The starting design was an antibody Fv modeled against a DUF4326 domain-containing protein from Actinomycetes, where it sat across a patch of helices and loops. All structures and binding outcomes described here were computed, and none was measured.

Target: MMAKRIQMSRQHPWRADNPDAVRVDRNTKWGNPFRVGVNAFNRANAVDQFREMVMRPGRSFGGFREQVRTDLAGRDLACWCPLDQPRHADVLLEIANS

Starting design: VH: EVQLQESGAELMKPGASVKISCKATGYSLTPFFIEWIKQRPGHSLEWIGEIILWFDKIYYNEKVKGKVTFTADASSNTAYMQLSSLTSEDSAVYYCARGVSTIAYWGQGTTLTVSS VL: DIELTQSPATLSVTPGDSVSLSCRASQSVSNYLHWYQQKSHESPRLLIKYANKLHSGIPSRFSGSGSGTDFTLSINSVETEDFGVYFCQQEISDEYTFGGGTKLDIK

The two are predicted to dock like this:
Amino acid sequence: MMAKRIQMSRQHPWRADNPDAVRVDRNTKWGNPFRVGVNAFNRANAVDQFREMVMRPGRSFGGFREQVRTDLAGRDLACWCPLDQPRHADVLLEIANS
Amino acid sequence: EVQLQESGAELMKPGASVKISCKATGYSLTPFFIEWIKQRPGHSLEWIGEIILWFDKIYYNEKVKGKVTFTADASSNTAYMQLSSLTSEDSAVYYCARGVSTIAYWGQGTTLTVSS
Amino acid sequence: DIELTQSPATLSVTPGDSVSLSCRASQSVSNYLHWYQQKSHESPRLLIKYANKLHSGIPSRFSGSGSGTDFTLSINSVETEDFGVYFCQQEISDEYTFGGGTKLDIK
Repeated sequence: MMAKRIQMSRQHPWRADNPDAVRVDRNTKWGNPFRVGVNAFNRANAVDQFREMVMRPGRSFGGFREQVRTDLAGRDLACWCPLDQPRHADVLLEIANS
Repeated sequence: EVQLQESGAELMKPGASVKISCKATGYSLTPFFIEWIKQRPGHSLEWIGEIILWFDKIYYNEKVKGKVTFTADASSNTAYMQLSSLTSEDSAVYYCARGVSTIAYWGQGTTLTVSS
Repeated sequence: DIELTQSPATLSVTPGDSVSLSCRASQSVSNYLHWYQQKSHESPRLLIKYANKLHSGIPSRFSGSGSGTDFTLSINSVETEDFGVYFCQQEISDEYTFGGGTKLDIK
């Protein structure tokens, strides 16, 4: 699988180095709605809740998963979090390229 | 953590409309999911439908066609269910509940009594 | 709609007894089957999710098993606070349904 996560940075020209990457941060429709300290216990919990939400059976999230496949398949996904930690973008990559 | 507070009991006449509120504390309603569930005395739970704020989607049980309308106000963390053209069959306890996948957080219920 | 049939309708037991409650689906719901407890004048409480996963804060005397169409909620050594009504609920379809409930009464 060629698609990967890209770490966004204010200090480096990540977009220039990755012109085809799609942002999946909180300010996009692909963002993780679960925030540590608000509705998630910690980062891993926020990702687990995201997975439960988007893997929900039926048309509520079947349409979302189809949109992920249509729009994100084969694309690198950009978010702010360090690459060595679990992120909702990993869930999106899994859906998009399966 | 999540607390759902519903509006108080309602006594209504047939033909009227009522709006039940569900205020969330401890969590933002955006982006979460509100389920609405009906329970008549001595009966099982009946799913009325859901509003999914993250996707701006509303789903109603087919059995409640034209009976209910869901709305939400993200700035006040409050969801609403309006029931119209009330009949005695609408007399029930109405729960709002929050689920991501499972329905884990329930409001206390709003008792609606419809009688002449 | 997926119909969930619970049996028995009522089960009378003495505290300390172990019991099993059945939920049968009209078609496969895979493991998207959840169990709730409702005590008199209270909101439902989630007990078991995804057929066999104990929800946080629920005593370990509760357990769930099954997949597909046949599911069981078991209570090992019933306590007095366990009396009430138990509902199963399927999440596989877009129109969620609940079973008719099993009332657990004191004998």

Residues are numbered sequentially along each chain, and antibody residues are marked VH or VL. Target R56 formed salt bridges with VH E35 and E50 and a hydrogen bond with VL Y96. Beside it, target P57 lay against VL Y32 and I92, while target R59 met VH Y59 and VL D94. A largely hydrophobic target surface, comprising P33, F34, M53, F61 and F64, was covered by VH P31, F33, W54, F55 and V100. VH Y27 rested on target N39.

## Round 1: VH 101, VL 32 and 96

VH S101N + VL Y32L + VL Y96D scored far below the starting design, which remained the parent sequence. VH S101 had grazed target E52, while the VL tyrosines had engaged target P57 and R56. The variant could not be placed reliably on the target, so its contacts were unknown and no single mutation could be blamed.

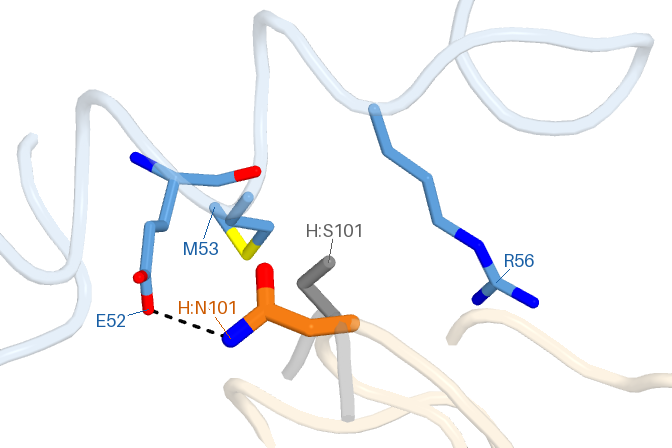
VH S101N is shown near target E52, M53 and R56, with the old side chain in gray, the new one in orange and target residues in blue. Dashes in these pictures mark polar contacts in a single prediction; a bond that most other predictions lack is treated as absent in the text.

## Round 2: VH 26 and 55, VL 94

With VH G26P + VH F55L + VL D94E, predicted affinity was essentially unchanged. The longer VL E94 kept the hydrogen bond to the backbone of target R59 and added a salt bridge to its side chain. VH L55 still covered target F61 and F64 and also met S60, while VH W54 gained contact with target F50, M53 and V54. VH position 26 lost a faint contact with target V38. The added contacts brought no net benefit, and the mutations were not kept.

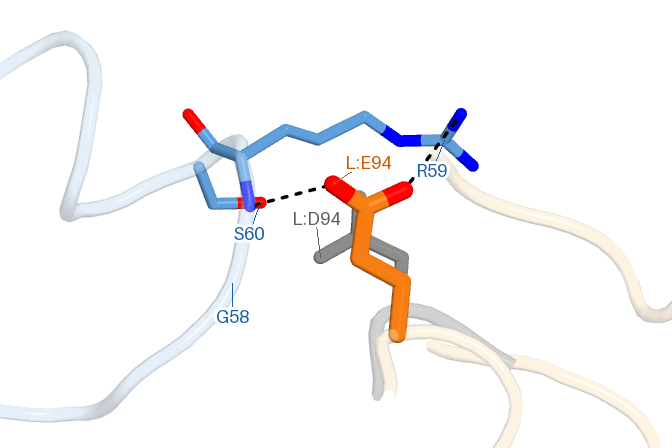
VL D94E is shown with target G58, R59 and S60.

## Round 3: VH 101, VL 32 and 96

VH S101R + VL Y32F + VL Y96T underperformed the parent sequence in silico. Arginine might have paired with target E52, and phenylalanine preserved the ring that had faced target P57, but no dependable pose emerged. The bulk of arginine or the short reach of threonine toward target R56 may have contributed.

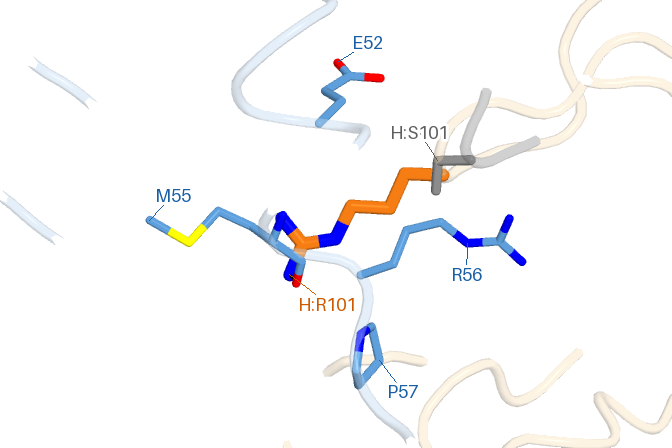
VH S101R is shown with target E52, M55, R56 and P57.

## Round 4: VH 98

VH R98K scored level with the parent sequence and was not adopted. The arginine, at the base of CDR-H3, had only brushed target F34, and lysine made no consistent target contact. Keeping the positive charge at such a peripheral position probably disturbed little.

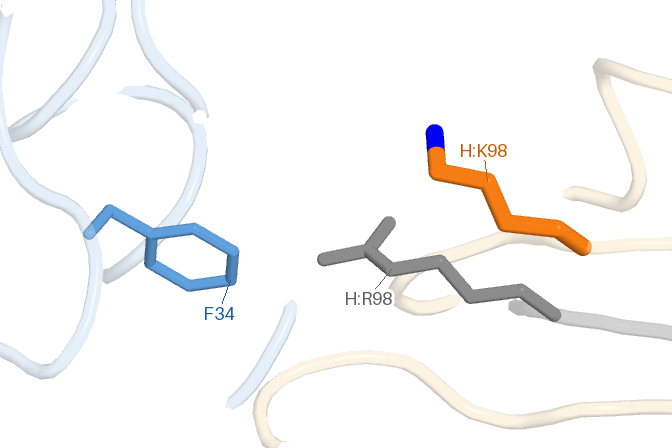
VH R98K is shown with target F34.

## Round 5: VH 27, 50 and 98

Predicted binding was weaker for VH Y27F + VH E50S + VH R98L, and its placement was uncertain. Serine could not replace the salt bridge from VH E50 to target R56, which made that mutation a plausible cause. However, the ring against target N39 also lost its hydroxyl and VH position 98 lost its charge, and these effects were not separated.

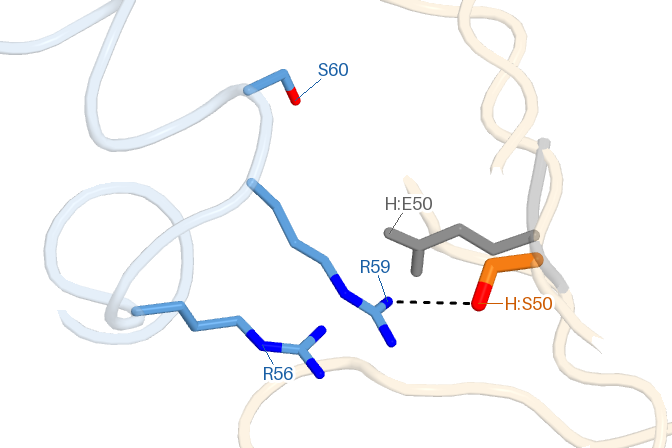
VH E50S is shown with target R56, R59 and S60.

## Round 6: VH 101

VH S101D alone made predicted affinity fall steeply. Serine had sat at the edge of target E52, so aspartate probably brought like charges together, although there was no trustworthy pose to confirm it. Since the asparagine and arginine variants had also scored poorly, albeit alongside other mutations, a shortage of room would fit all three results.

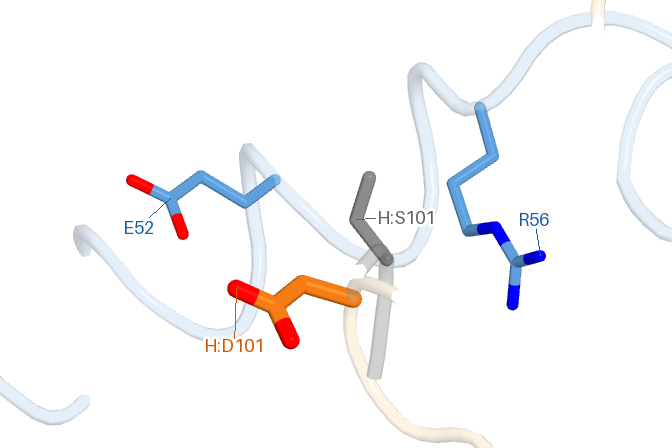
VH S101D is shown with target E52 and R56.

## Round 7: VH 31, VL 92 and 94

VH P31S + VL I92P + VL D94S scored far below the parent sequence. The original residues had rested against target P33, P57 and R59, respectively, and the variant found no well-defined position. Removing a proline from one loop and adding one to another could have reshaped both, while VL S94 gave up a negative charge beside target R59.

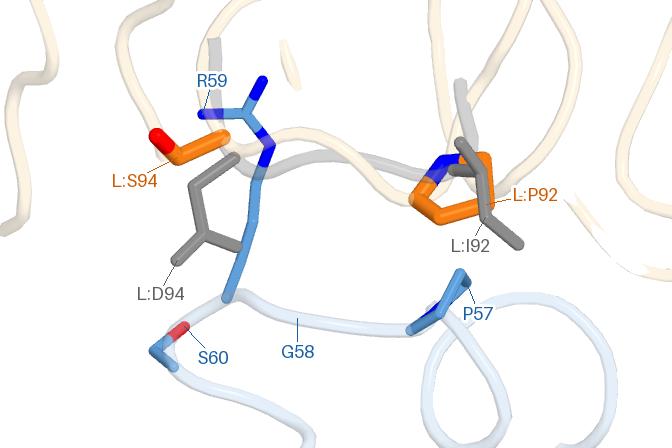
VL D94S and VL I92P are shown with target P57, G58, R59 and S60.

## Round 8: VH 55

VH F55N outperformed the parent sequence in silico and replaced it. Phenylalanine had lain against target F61 and F64, whereas asparagine merely skimmed target S60. Meanwhile, VH W54 gained contact with target M53 and F61, and VH T102 formed a hydrogen bond to target E52.

The small polar residue may have let its neighbors settle more favorably. Leucine in round 2 had also come with extra VH W54 contacts but no gain, so those contacts were probably only part of the explanation.

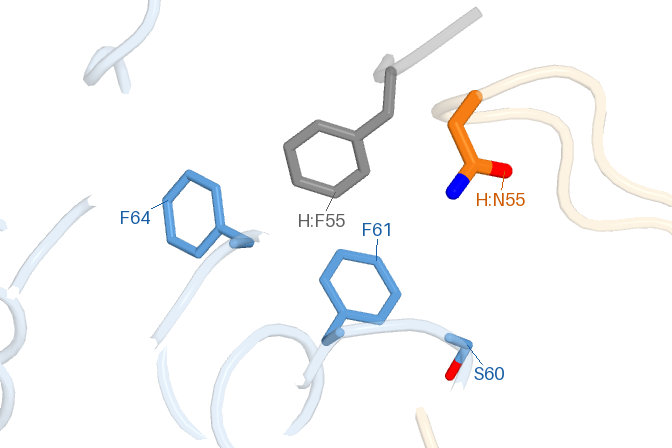
VH F55N is shown with target S60, F61 and F64.

## Round 9: VH 59

VH Y59L made predicted binding much weaker than that of the new parent sequence. Leucine still touched target R59, but the hydrogen bond between VH T102 and target E52 disappeared. An aromatic ring can stack against arginine's flat, charged group in a way leucine cannot, so the tyrosine may have steadied the wider interface.

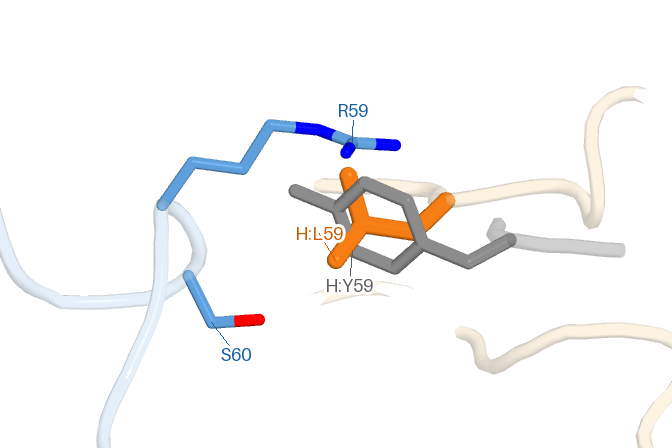
VH Y59L is shown with target R59 and S60.

## Round 10: VH 54 and 98, VL 94

VH W54R + VH R98S + VL D94Q underperformed by a wide margin in silico and gave no reliable pose. In the parent sequence, VH W54 had covered target P33, M53 and F61, VH R98 had lightly touched target Q49, and VL D94 had formed a salt bridge with target R59. Putting a charge against the hydrophobic patch and removing that bridge were both plausible costs.

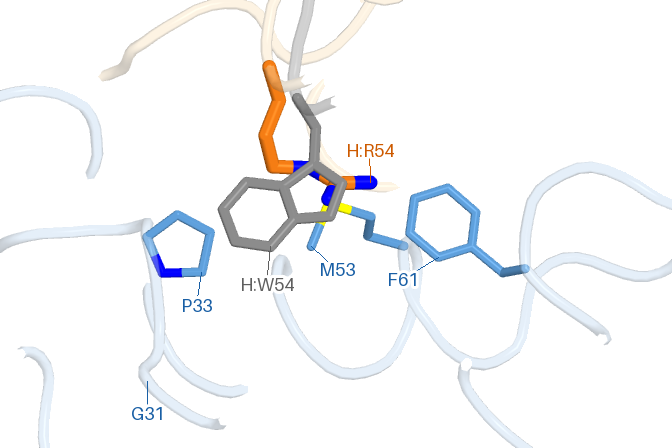
VH W54R, laid onto the earlier design's pose, is shown with target G31, P33, M53 and F61.

## Round 11: VL 92

Predicted affinity held steady with VL I92K, and the parent sequence stayed in place. Lysine made only glancing contact with target P57, where isoleucine had fitted closely. Neighboring VL E91 now leaned on that proline, perhaps making up the difference.

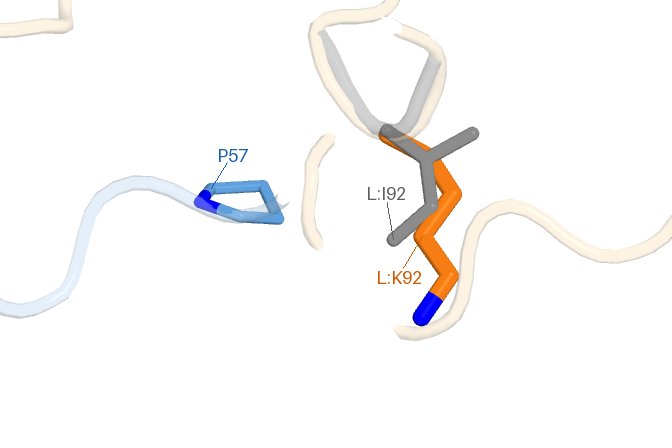
VL I92K is shown with target P57.

## Round 12: VH 32

VH F32Y scored on a par with the parent sequence and did not replace it. Phenylalanine had contacted target F34, N39 and Q49. Tyrosine stayed against F34 and N39 and formed hydrogen bonds to Q49 and the N39 backbone. Polar groups must shed water to bond with each other, which may explain the lack of a net gain.

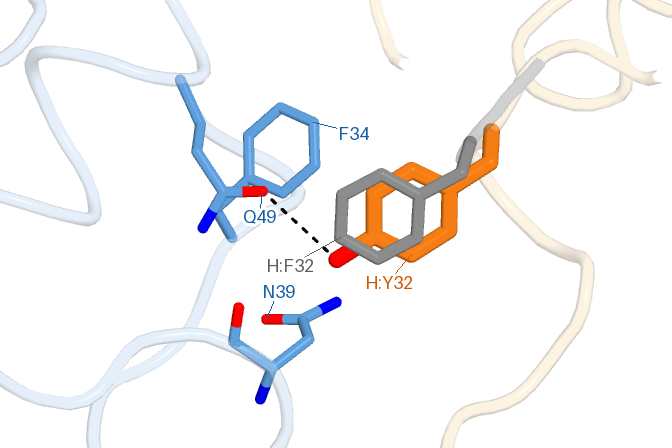
VH F32Y is shown with target F34, N39 and Q49.

## Round 13: VH 32 and 102, VL 96

With VH F32Y + VH T102V + VL Y96K, predicted affinity rose, and all three mutations entered the parent sequence. VH Y32 repeated its round 12 contacts. VH V102 lacked threonine's hydroxyl, but it hydrogen-bonded to target E52 through its backbone and nestled against that residue. VL K96 gave up the hydrogen bond to target R56 and placed a like charge nearby, while VL E91 gained a salt bridge to R56.

The surrounding acidic residues may have offset the repulsion. Because VH F32Y alone had been neutral, the gain apparently needed at least one of the other mutations.

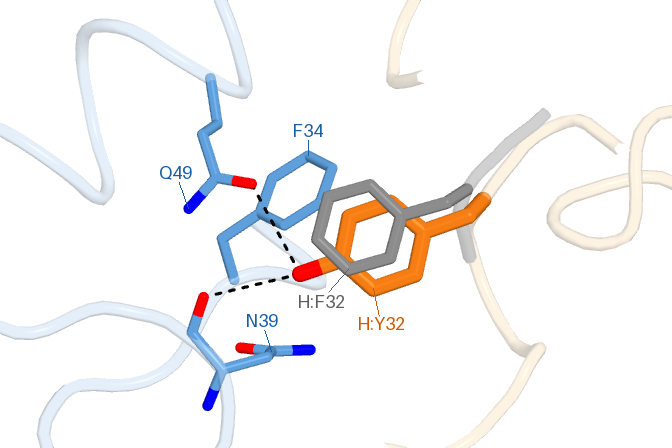
VH F32Y is shown beside target F34, N39 and Q49.

## Round 14: VH 54, VL 92 and 95

VH W54Y + VL I92K + VL E95Q scored above the parent sequence and was carried forward. Tyrosine kept tryptophan's contacts with target P33, M53 and F61 but no longer reached F64. VL K92 only grazed target P57 and G58, and VL position 95 made no lasting target contact before or after. Elsewhere, the backbone of VH S101 gained a hydrogen bond to target E52. That bond may have helped, but the contacts did not reveal which mutation was responsible.

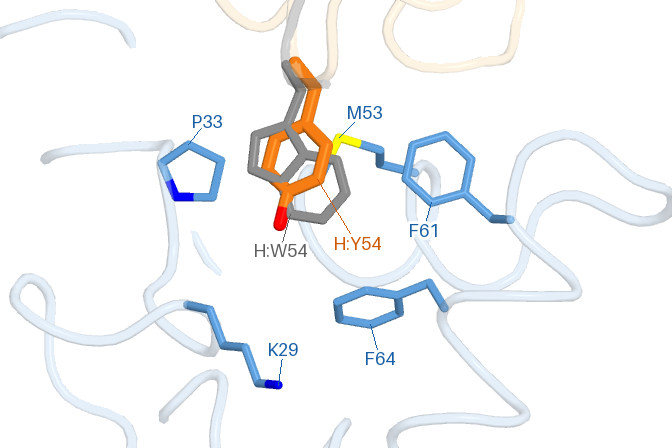
VH W54Y is shown with target K29, P33, M53, F61 and F64.

## Round 15: VH 33, 35 and 50

Predicted binding was far weaker after VH F33V + VH E35P + VH E50P, and the variant had no credible pose. It lacked the ring that had lain against target M53, R56 and F61, as well as the VH glutamates that had paired with R56. Prolines in these strand positions may also have distorted the antibody itself.

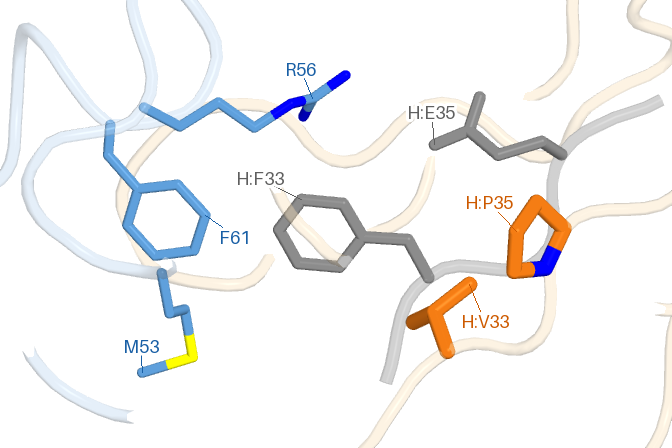
VH F33V and VH E35P are shown with target M53, R56 and F61.

## What the predictions favored

The best design came from round 14 and scored far above the start, with a confidently modeled interface. It carried VH F32Y + W54Y + F55N + T102V and VL I92K + E95Q + Y96K.

Final design: VH: EVQLQESGAELMKPGASVKISCKATGYSLTPYFIEWIKQRPGHSLEWIGEIILYNDKIYYNEKVKGKVTFTADASSNTAYMQLSSLTSEDSAVYYCARGVSVIAYWGQGTTLTVSS VL: DIELTQSPATLSVTPGDSVSLSCRASQSVSNYLHWYQQKSHESPRLLIKYANKLHSGIPSRFSGSGSGTDFTLSINSVETEDFGVYFCQQEKSDQKTFGGGTKLDIK

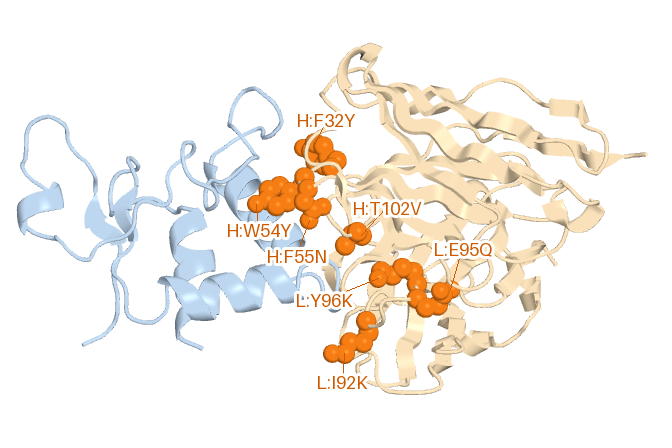
The final complex is shown with the target in pale blue, the binder in pale orange and side chains that differ from the start as orange spheres.

The predictions favored acidic partners for the target's arginines: VH E35, VH E50 and VL E91 around R56, and aspartate or glutamate at VL 94 beside R59. They also favored aromatic cover, with VH F33 and a tyrosine or tryptophan at VH 54 over target M53 and F61, VH Y32 against target F34 and N39, and VL Y32 against target P57. In CDR-H3, VH V100 met the hydrophobic surface while the backbones of VH S101 and V102 held target E52. Much of this picture rested on modeled contacts and combined mutations.

Single mutations gave the firmest guidance, favoring tyrosine over leucine at VH 59, serine over aspartate at VH 101, and asparagine over phenylalanine at VH 55. Lysine was tolerated at VH 98 and VL 92. The changes to avoid, on these predictions, were losing the ring at VH 59 and placing an acid at VH 101. With less certainty, so were enlarging VH 101, putting a charge at VH 54, removing the acids around target R56 and R59, and introducing prolines at contact positions.